Student: What surface does this nanobody cover? Its target is a fungal N-terminal domain-containing protein from Aspergillaceae, possibly just one domain of it.

Target sequence: MEERNQNIVDYNESLRKISNSLENALKTFGPSSRQYQTIIEMLKDCLQDLENESQQQSTAQVIDADTLSIAMGFLEIGK

Starting nanobody: QVQLVESGGALVQPGGSLRLSCAASGFTIRYLNARWYRQAPGKEREWVAGMHGGDGPTSYEDSVKGRFTISRDDARNTVYLQMNSLKPEDTAVYYCNVGLVSDYWGQGTQVTVSS

In silico complex, binder last:
């Protein structure tokens, strides 16, 4: 029996994992550390991929608003 | 082609209301952050209101809080700014801004509040 594969990045899971890693790295190494900044770049890459999918007008995944807002909080001080 | 087009700007009397629209094409705005800015003649462009993607939280500049409401309609791929109790100080060109890591801007719509 052939198993179906999903072709869609699981953004909810990815953003949750990155947010947890950022929280841990912040507590352990601090915001200026290489460890924290490397994970910040991973977050930016994930969000860039999401934005690129929005430009293709093809959105197959429902993304949790709270998960997205928490992740965005690591990048934005203001609005 | 990514494009944002603002509309709804007009001349209104103090105390009046307007609804601005920002129609997006070339991308789906559902999970993107949306913002309104304004620029009065001779002044710096200033942030007015924002809304996080995915029906996320809204926020407002103090001088418009309680008078302006940002919203979105995902079926129409459009962002709105409802402006009530308008004052002469609200006179400006209003700009729509949308994105997550990038910034996409419309060309603006003029709002004039004058007796």
């Amino acid at each position: 029996m052939e198993e179906r594969n999903q072709n869609i990045v699981d953004y909810n899971e990815s953003l949750r994992k990155i947010s947890n890693s950022l929280e841990n790295a912040l507590k352990t190494f601090g915001p200026s550390s290489r460890q924290y900044q490397t994970i910040i770049e991973m977050l930016k890459d994930c969000l860039q991929d999401l934005e690129n999918e929005s430009q293709q007008q093809s959105t197959a995944q429902v993304i949790d608003a709270d998960t997205l807002s928490i992740a965005m909080g690591f990048l934005e001080i203001g609005k | 082609q990514v494009q944002l087009v603002e509309s709804g700007g007009a001349l209104v009397q103090p105390g009046g209301s307007l609804r601005l629209s920002c129609a997006a094409s070339g991308f789906t705005i559902r999970y993107l952050n949306a913002r309104w800015y304004r620029q009065a003649p001779g002044k710096e462009r200033e942030w007015v209101a924002g809304m996080h993607g995915g029906d996320g939280p809204t926020s407002y500049e103090d001088s418009v809080k309680g008078r302006f409401t940002i919203s979105r309609d995902d079926a129409r791929n459009t962002v709105y700014l409802q402006m009530n109790s308008l004052k002469p100080e609200d006179t400006a060109v209003y700009y729509c801004n949308v994105g997550l890591v990038s910034d996409y801007w419309g060309q603006g719509t003029q709002v004039t509040v004058s007796s």

Tutor: It covers a largely helical surface. Numbering runs sequentially along each chain, with no antibody scheme. The binder's CDR3 meets a helix bearing target L47, Q48, L50 and E51. CDR1 reaches from that helix to the loop around target I63, and CDR2 lies by S69 on the next helix. Every structure and binding verdict here comes from computation, not measurement.

Student: How does the binder fare with G54L in CDR2 and S102N in CDR3?

Tutor: It is a poorer predicted binder. Originally, binder G54 grazes target A65, while binder S102 hydrogen-bonds to target E51 through both backbone and side chain. The variant has no reliable placement, so neither substitution can be singled out, and the starting design remains the current lead.

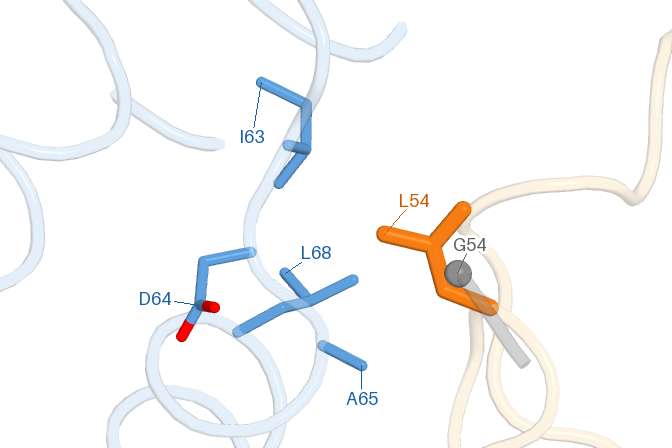
G54L beside target I63, A65 and L68, with the old side chain gray, the new one orange and target residues blue. Dashes in these pictures mark polar contacts in a single prediction; the text follows the consensus of the predictions, so the two can differ.

Student: What about G26D, T28Y, R35Y and G56F?

Tutor: The calculation disfavors them. In the current lead, binder T28 forms a backbone-to-backbone hydrogen bond with target S54, and binder R35 bonds to the backbone of target K79. Both glycines only brush the target. Replacing them may restrict the loops, but the complex is too uncertain to tell.

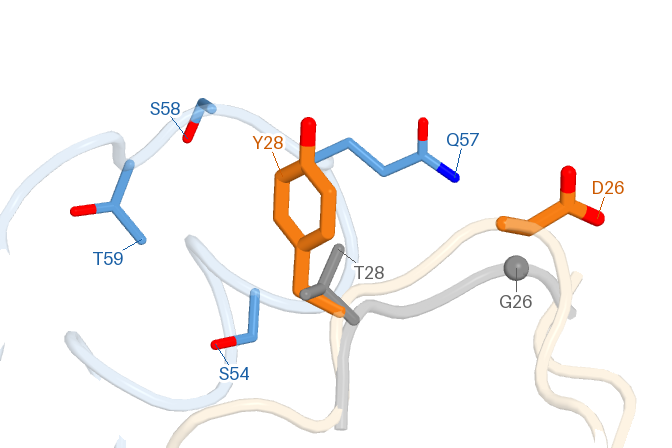
T28Y and G26D near target S54, Q57, S58 and T59.

Student: And L32I alone, in CDR1?

Tutor: It is predicted to be tolerated, with about the same result. Leucine rests against target E51, and isoleucine touches S54 as well, while binder W47 loses contact with target K79. These similarly sized hydrophobic residues seem interchangeable here, and leucine stays.

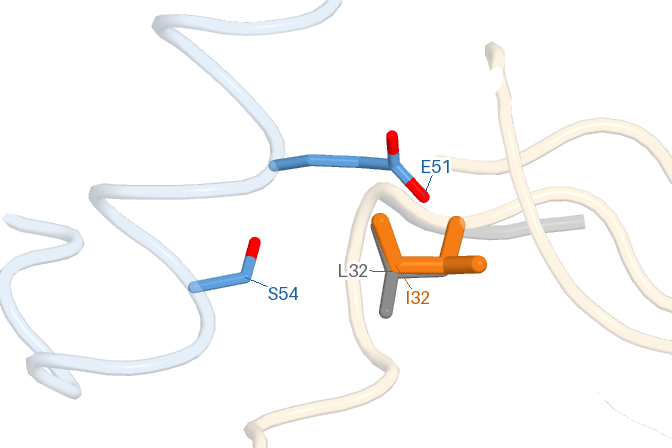
L32I with target E51 and S54.

Student: Suppose we combine F27W, Y31N, L100G and S102H.

Tutor: That design comes out behind in the prediction. Binder Y31 normally lies against target T59, V62 and I63, and binder L100 against L50 and M72. Asparagine and glycine offer much less nonpolar surface, while the other substitutions enlarge residues beside target Q55 and E51. Any could contribute, since no dependable pose emerges.

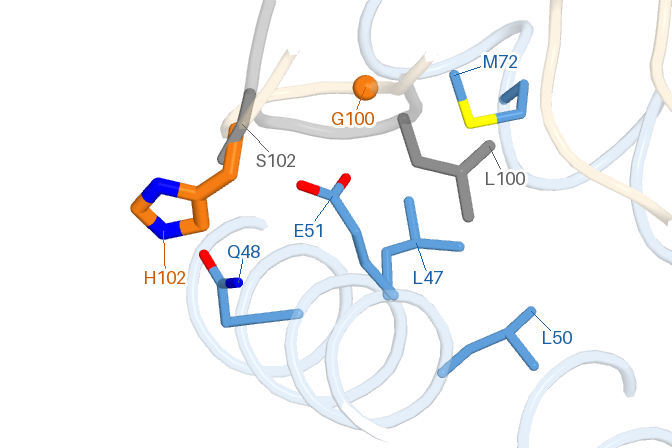
L100G and S102H, laid onto the earlier pose, near target L47, Q48, L50, E51 and M72.

Student: What happens with F27L and A34V in CDR1?

Tutor: They give a better predicted binder, which becomes the current lead. Phenylalanine leans on target Q55, whereas leucine reaches both S54 and Q55. Binder Y31 also gains a hydrogen bond to the backbone of target Q61. Position 34 makes no lasting contact with either side chain. Leucine may fit the helix more closely, or valine may support the loop from within.

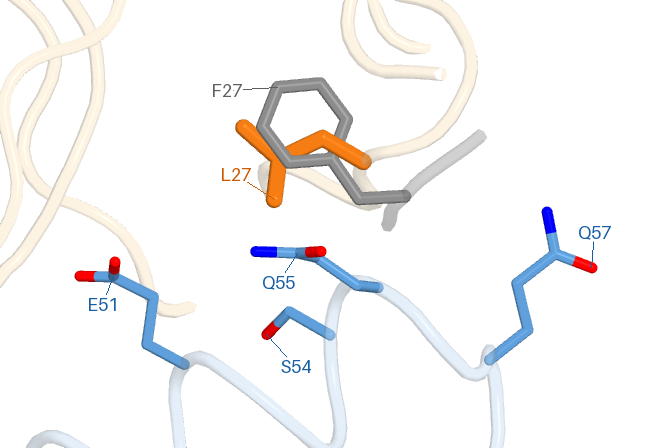
F27L near target E51, S54, Q55 and Q57.

Student: How do N33G and G56A compare with that?

Tutor: They fall far behind in the prediction, with no credible docking. Binder N33 only skims target M72, and binder G56 skims A65, so those contacts hardly explain the drop. Adding one glycine and removing another might alter the loop shapes.

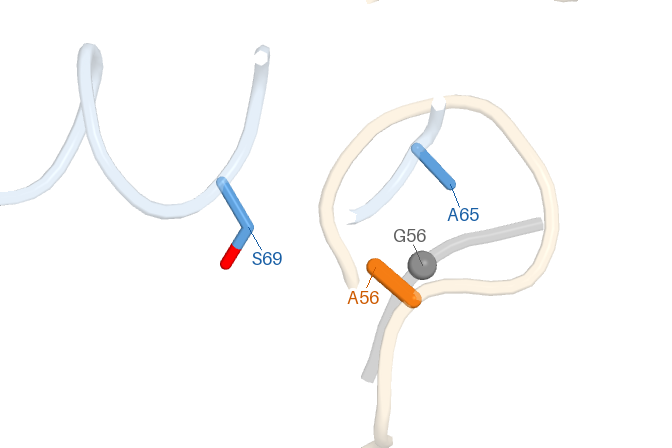
G56A beside target A65 and S69.

Student: What of H52Q in CDR2 with L100Y in CDR3?

Tutor: The pair is predicted to be very damaging. In the current lead, binder H52 touches and hydrogen-bonds to target S69, and binder L100 nestles against L47 and L50. Glutamine gives up a rigid ring, and tyrosine brings a bulky ring and a hydroxyl to a greasy patch. Either might fit badly, though the new arrangement is unresolved.

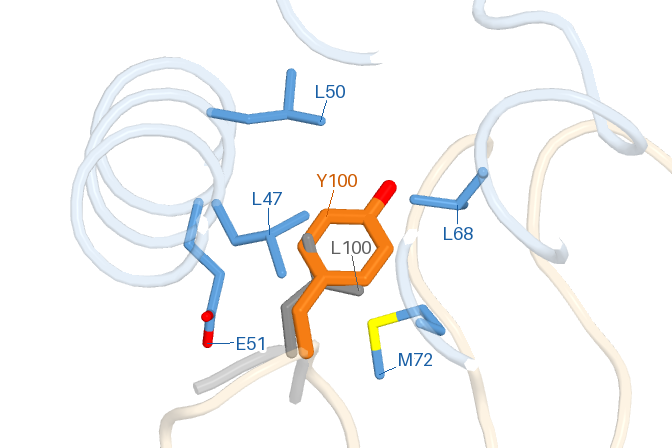
L100Y among target L47, L50, E51, L68 and M72.

Student: And L100V together with V101D?

Tutor: The calculation strongly disfavors this design and cannot place it convincingly. Binder L100 and V101 both contact target L47 and hydrogen-bond to E51 through their backbones. Valine shortens the reach at 100, and aspartate puts a negative charge near a leucine and a glutamate. Both are plausible costs.

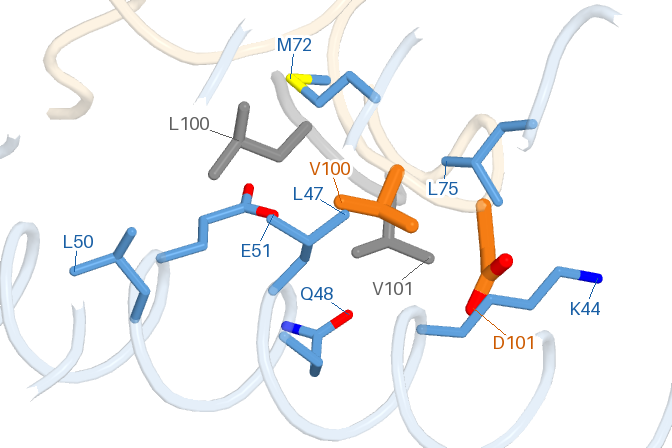
L100V and V101D near target K44, L47, Q48, L50, E51 and M72.

Student: What does G53D do by itself in CDR2?

Tutor: It makes a much poorer predicted binder, without a trustworthy pose. Binder G53 sits just within reach of target A65 and L68. A carboxylate may be unwelcome beside those nonpolar residues, or the turn may need glycine's flexibility.

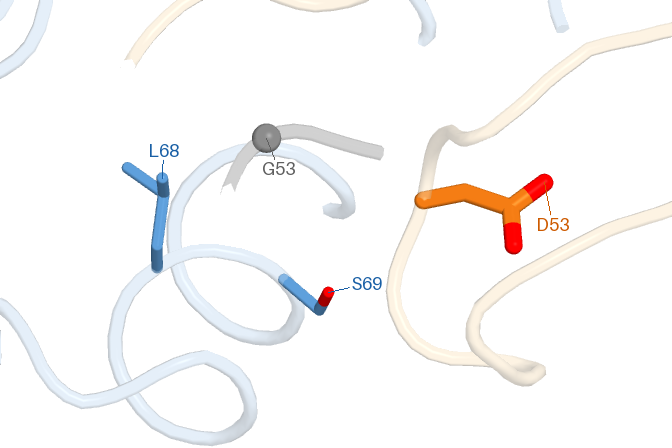
G53D, laid onto the earlier pose, beside target L68 and S69.

Student: And L27N in CDR1?

Tutor: That is predicted to be highly damaging. Leucine lies against target S54 and Q55, and with asparagine no clear binding mode remains. Since phenylalanine and leucine both allow a modelled complex, I infer that this position prefers a hydrophobic side chain, perhaps partly to organize the loop.

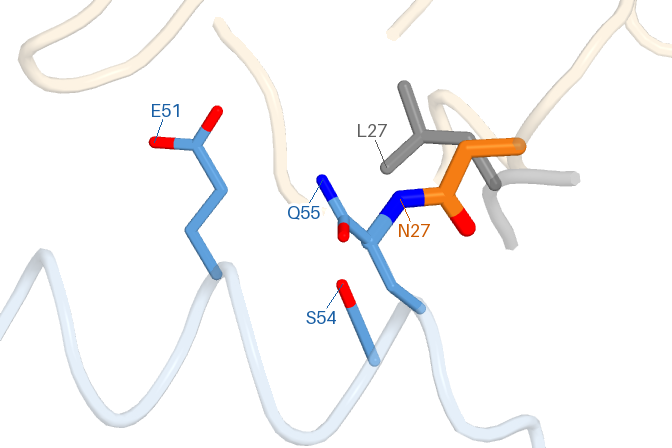
L27N near target E51, S54 and Q55.

Student: How about L32I, N33D, S102T and Y104L?

Tutor: Together they come out far behind in the prediction. Binder L32 and S102 engage target E51 in the current lead, N33 is at the edge of target M72, and Y104 hydrogen-bonds to target Q55. Leucine cannot make that side-chain bond, but with the placement uncertain, the loss belongs to the whole set.

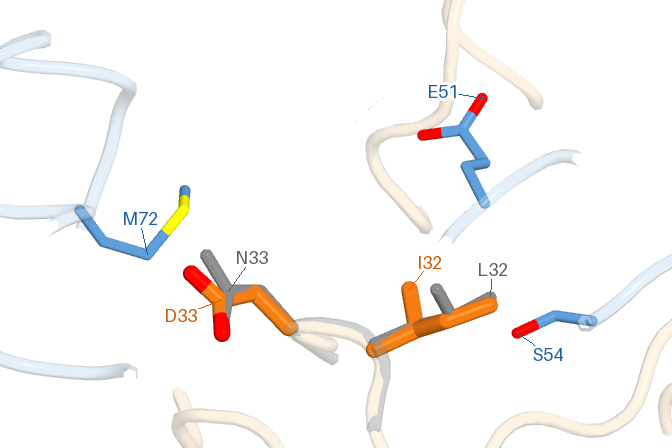
L32I and N33D, laid onto the earlier pose, with target E51, S54 and M72.

Student: What if S102T is made alone?

Tutor: It is predicted to be advantageous and joins the current lead. Threonine keeps serine's backbone and side-chain hydrogen bonds to target E51, while binder Y31 loses its bond to target Q61. The contacts don't explain the gain, although threonine's branching might steady CDR3.

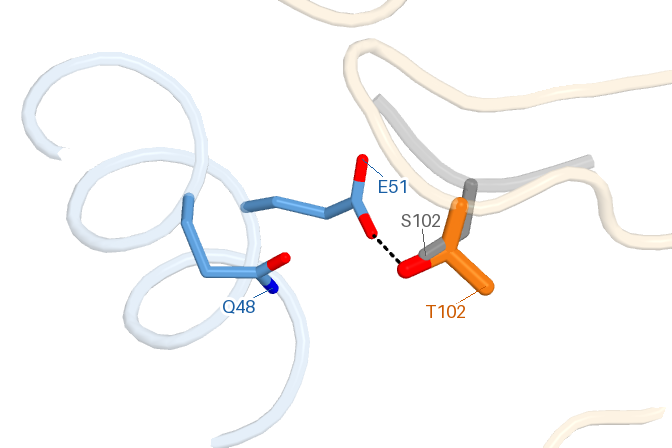
S102T with target Q48 and E51.

Student: From there, what do Y31I, N33D, G54L and T102N do?

Tutor: The calculation favors them, and all four carry into the current lead. The pose shifts. Binder Y31 lay on target V62, I63 and L68, whereas I31 rests on L50 and S54. Binder G54 scarcely reached the target, but L54 covers I63, A65 and L68, a nonpolar patch well suited to leucine. Binder D33 keeps asparagine's contact with target M72. Binder N102 retains the backbone bond to target E51 and trades the side-chain bond for one to Q48.

Elsewhere, binder H52 gains contact with target M72, binder T28 bonds through its backbone to Q55, and binder V2 and L27 largely withdraw. No single substitution can take the credit. Leucine at 54 with asparagine at 102 was disfavored in the starting design, so their setting evidently matters.

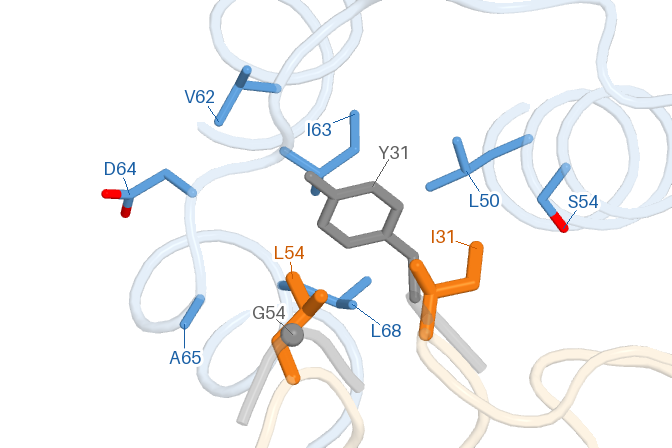
Y31I and G54L near target L50, S54, I63, A65 and L68.

Student: What about L54Y in the binder?

Tutor: It yields a far poorer predicted binder. Tyrosine still touches target I63 and A65 and adds a hydrogen bond to the I63 backbone, but it loses L68. Binder L32 also leaves target E51, while binder L27 and Y104 regain Q55. The new polar contacts apparently don't make up for leucine's hydrophobic fit.

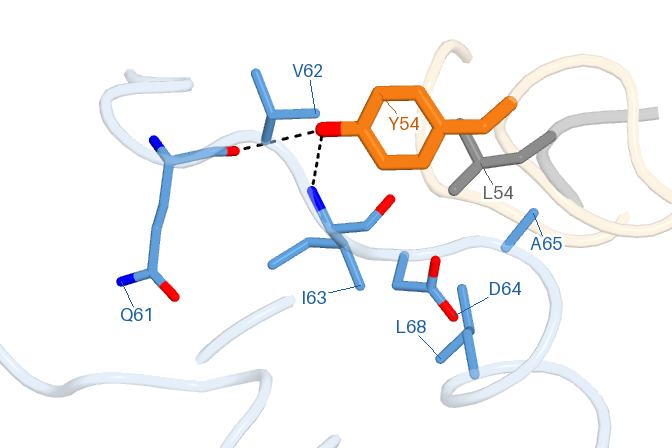
L54Y near target V62, I63, A65 and L68.

Student: And L32I, H52F, P57A and L100F together?

Tutor: They are heavily disfavored by the calculation, and no convincing complex forms. Binder L100 is now surrounded by target L50, E51, L68 and M72, where a rigid ring may fit poorly. The other substitutions alter residues beside target E51, S69 and M72, so the cause stays open.

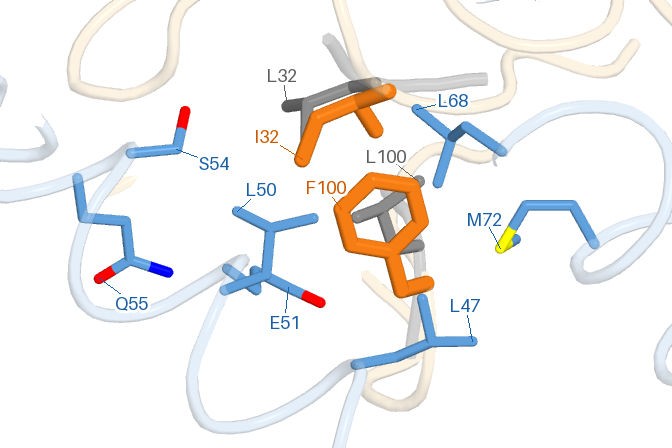
L100F and L32I near target L50, E51, S54, L68 and M72.

Student: How do L27R, D33L, H52P and V101W fare?

Tutor: They trail far behind in the prediction, with the orientation left in doubt. Binder V101 fits against target K44, L47 and Q48, where tryptophan may be too large. Binder D33 and H52 both touch target M72, and L27 only grazes Q55. Proline could distort CDR2, and arginine puts a charge in place of a hydrophobe, but these effects can't be separated.

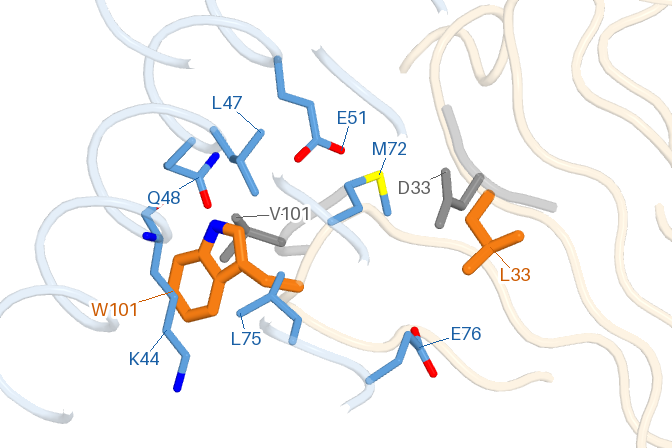
V101W and D33L near target K44, L47, Q48, E51 and M72.

Student: What about just L32I and H52P?

Tutor: This too is a much poorer predicted binder. Histidine rests on target S69 and M72, but proline makes no sustained contact, and isoleucine only brushes E51 and S54. The binder shifts, regaining Q55 through V2 and L27, while its D33 leaves target M72 and its I31 leaves S54. Proline is the likelier cause, since L32I alone was neutral, albeit in the starting design.

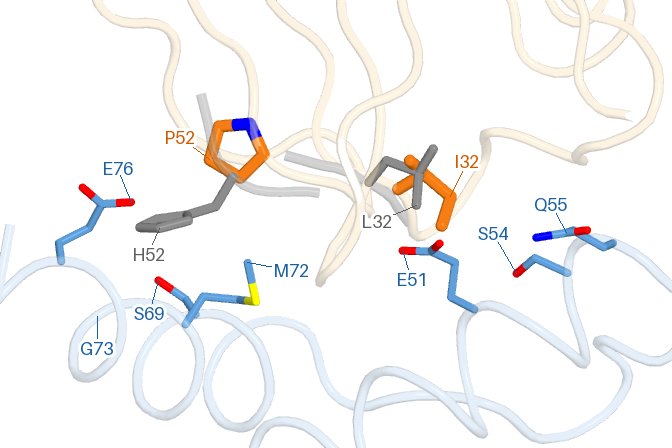
H52P and L32I near target E51, S54, S69 and M72.

Student: And T28V in CDR1 with G99K in CDR3?

Tutor: The prediction finds them severely damaging and offers no firm pose. Binder T28 bonds to target Q55 through its backbone, which valine could in principle still do. Binder G99 lies close to target E51 and M72. Lysine might pair with the glutamate, but it might equally crowd the interface.

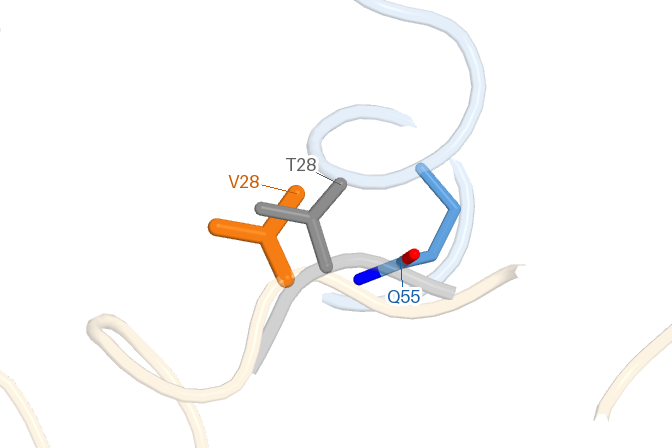
T28V, laid onto the earlier pose, beside target Q55.

Student: Which design is best overall?

Tutor: The one carrying F27L, Y31I, N33D, A34V, G54L and S102N. It is a far better predicted binder than the start, and its modelled interface is confident.

Final nanobody: QVQLVESGGALVQPGGSLRLSCAASGLTIRILDVRWYRQAPGKEREWVAGMHGLDGPTSYEDSVKGRFTISRDDARNTVYLQMNSLKPEDTAVYYCNVGLVNDYWGQGTQVTVSS

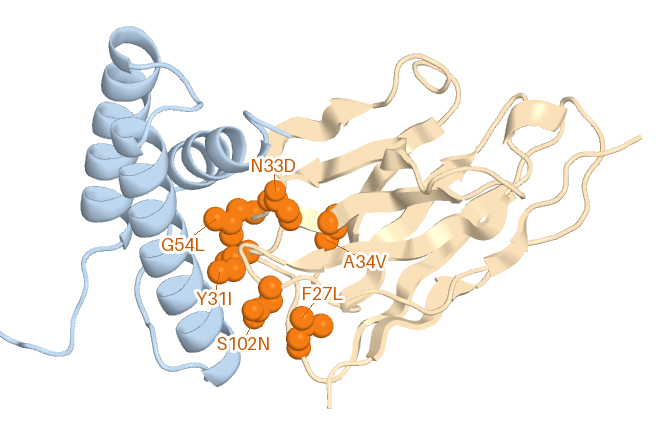
The whole final complex, with the target pale blue, the binder pale orange and side chains that differ from the start as orange spheres.

Student: So what does this target want from a binder?

Tutor: The predictions favor a CDR3 whose backbone at 100 to 102 hydrogen-bonds to target E51, surrounded by aliphatic side chains of moderate size. Binder L100 meets target L50, L68 and M72, V101 meets K44, L47 and Q48, I31 meets L50 and S54, and L32 rests on E51. Binder L54 covers the patch of target I63, A65 and L68. At binder 102, they favor a small polar residue able to bond to target E51 or Q48. Binder H52 and D33 flank target M72, and the backbone of binder T28 holds Q55.

The clearest things to avoid, each disfavored alone, are asparagine at binder 27, aspartate at 53 and tyrosine in place of leucine at 54. Proline at 52, resizing 100 or 101, and lysine at 99 also look unfavorable in the predictions, though that evidence comes only from combined substitutions.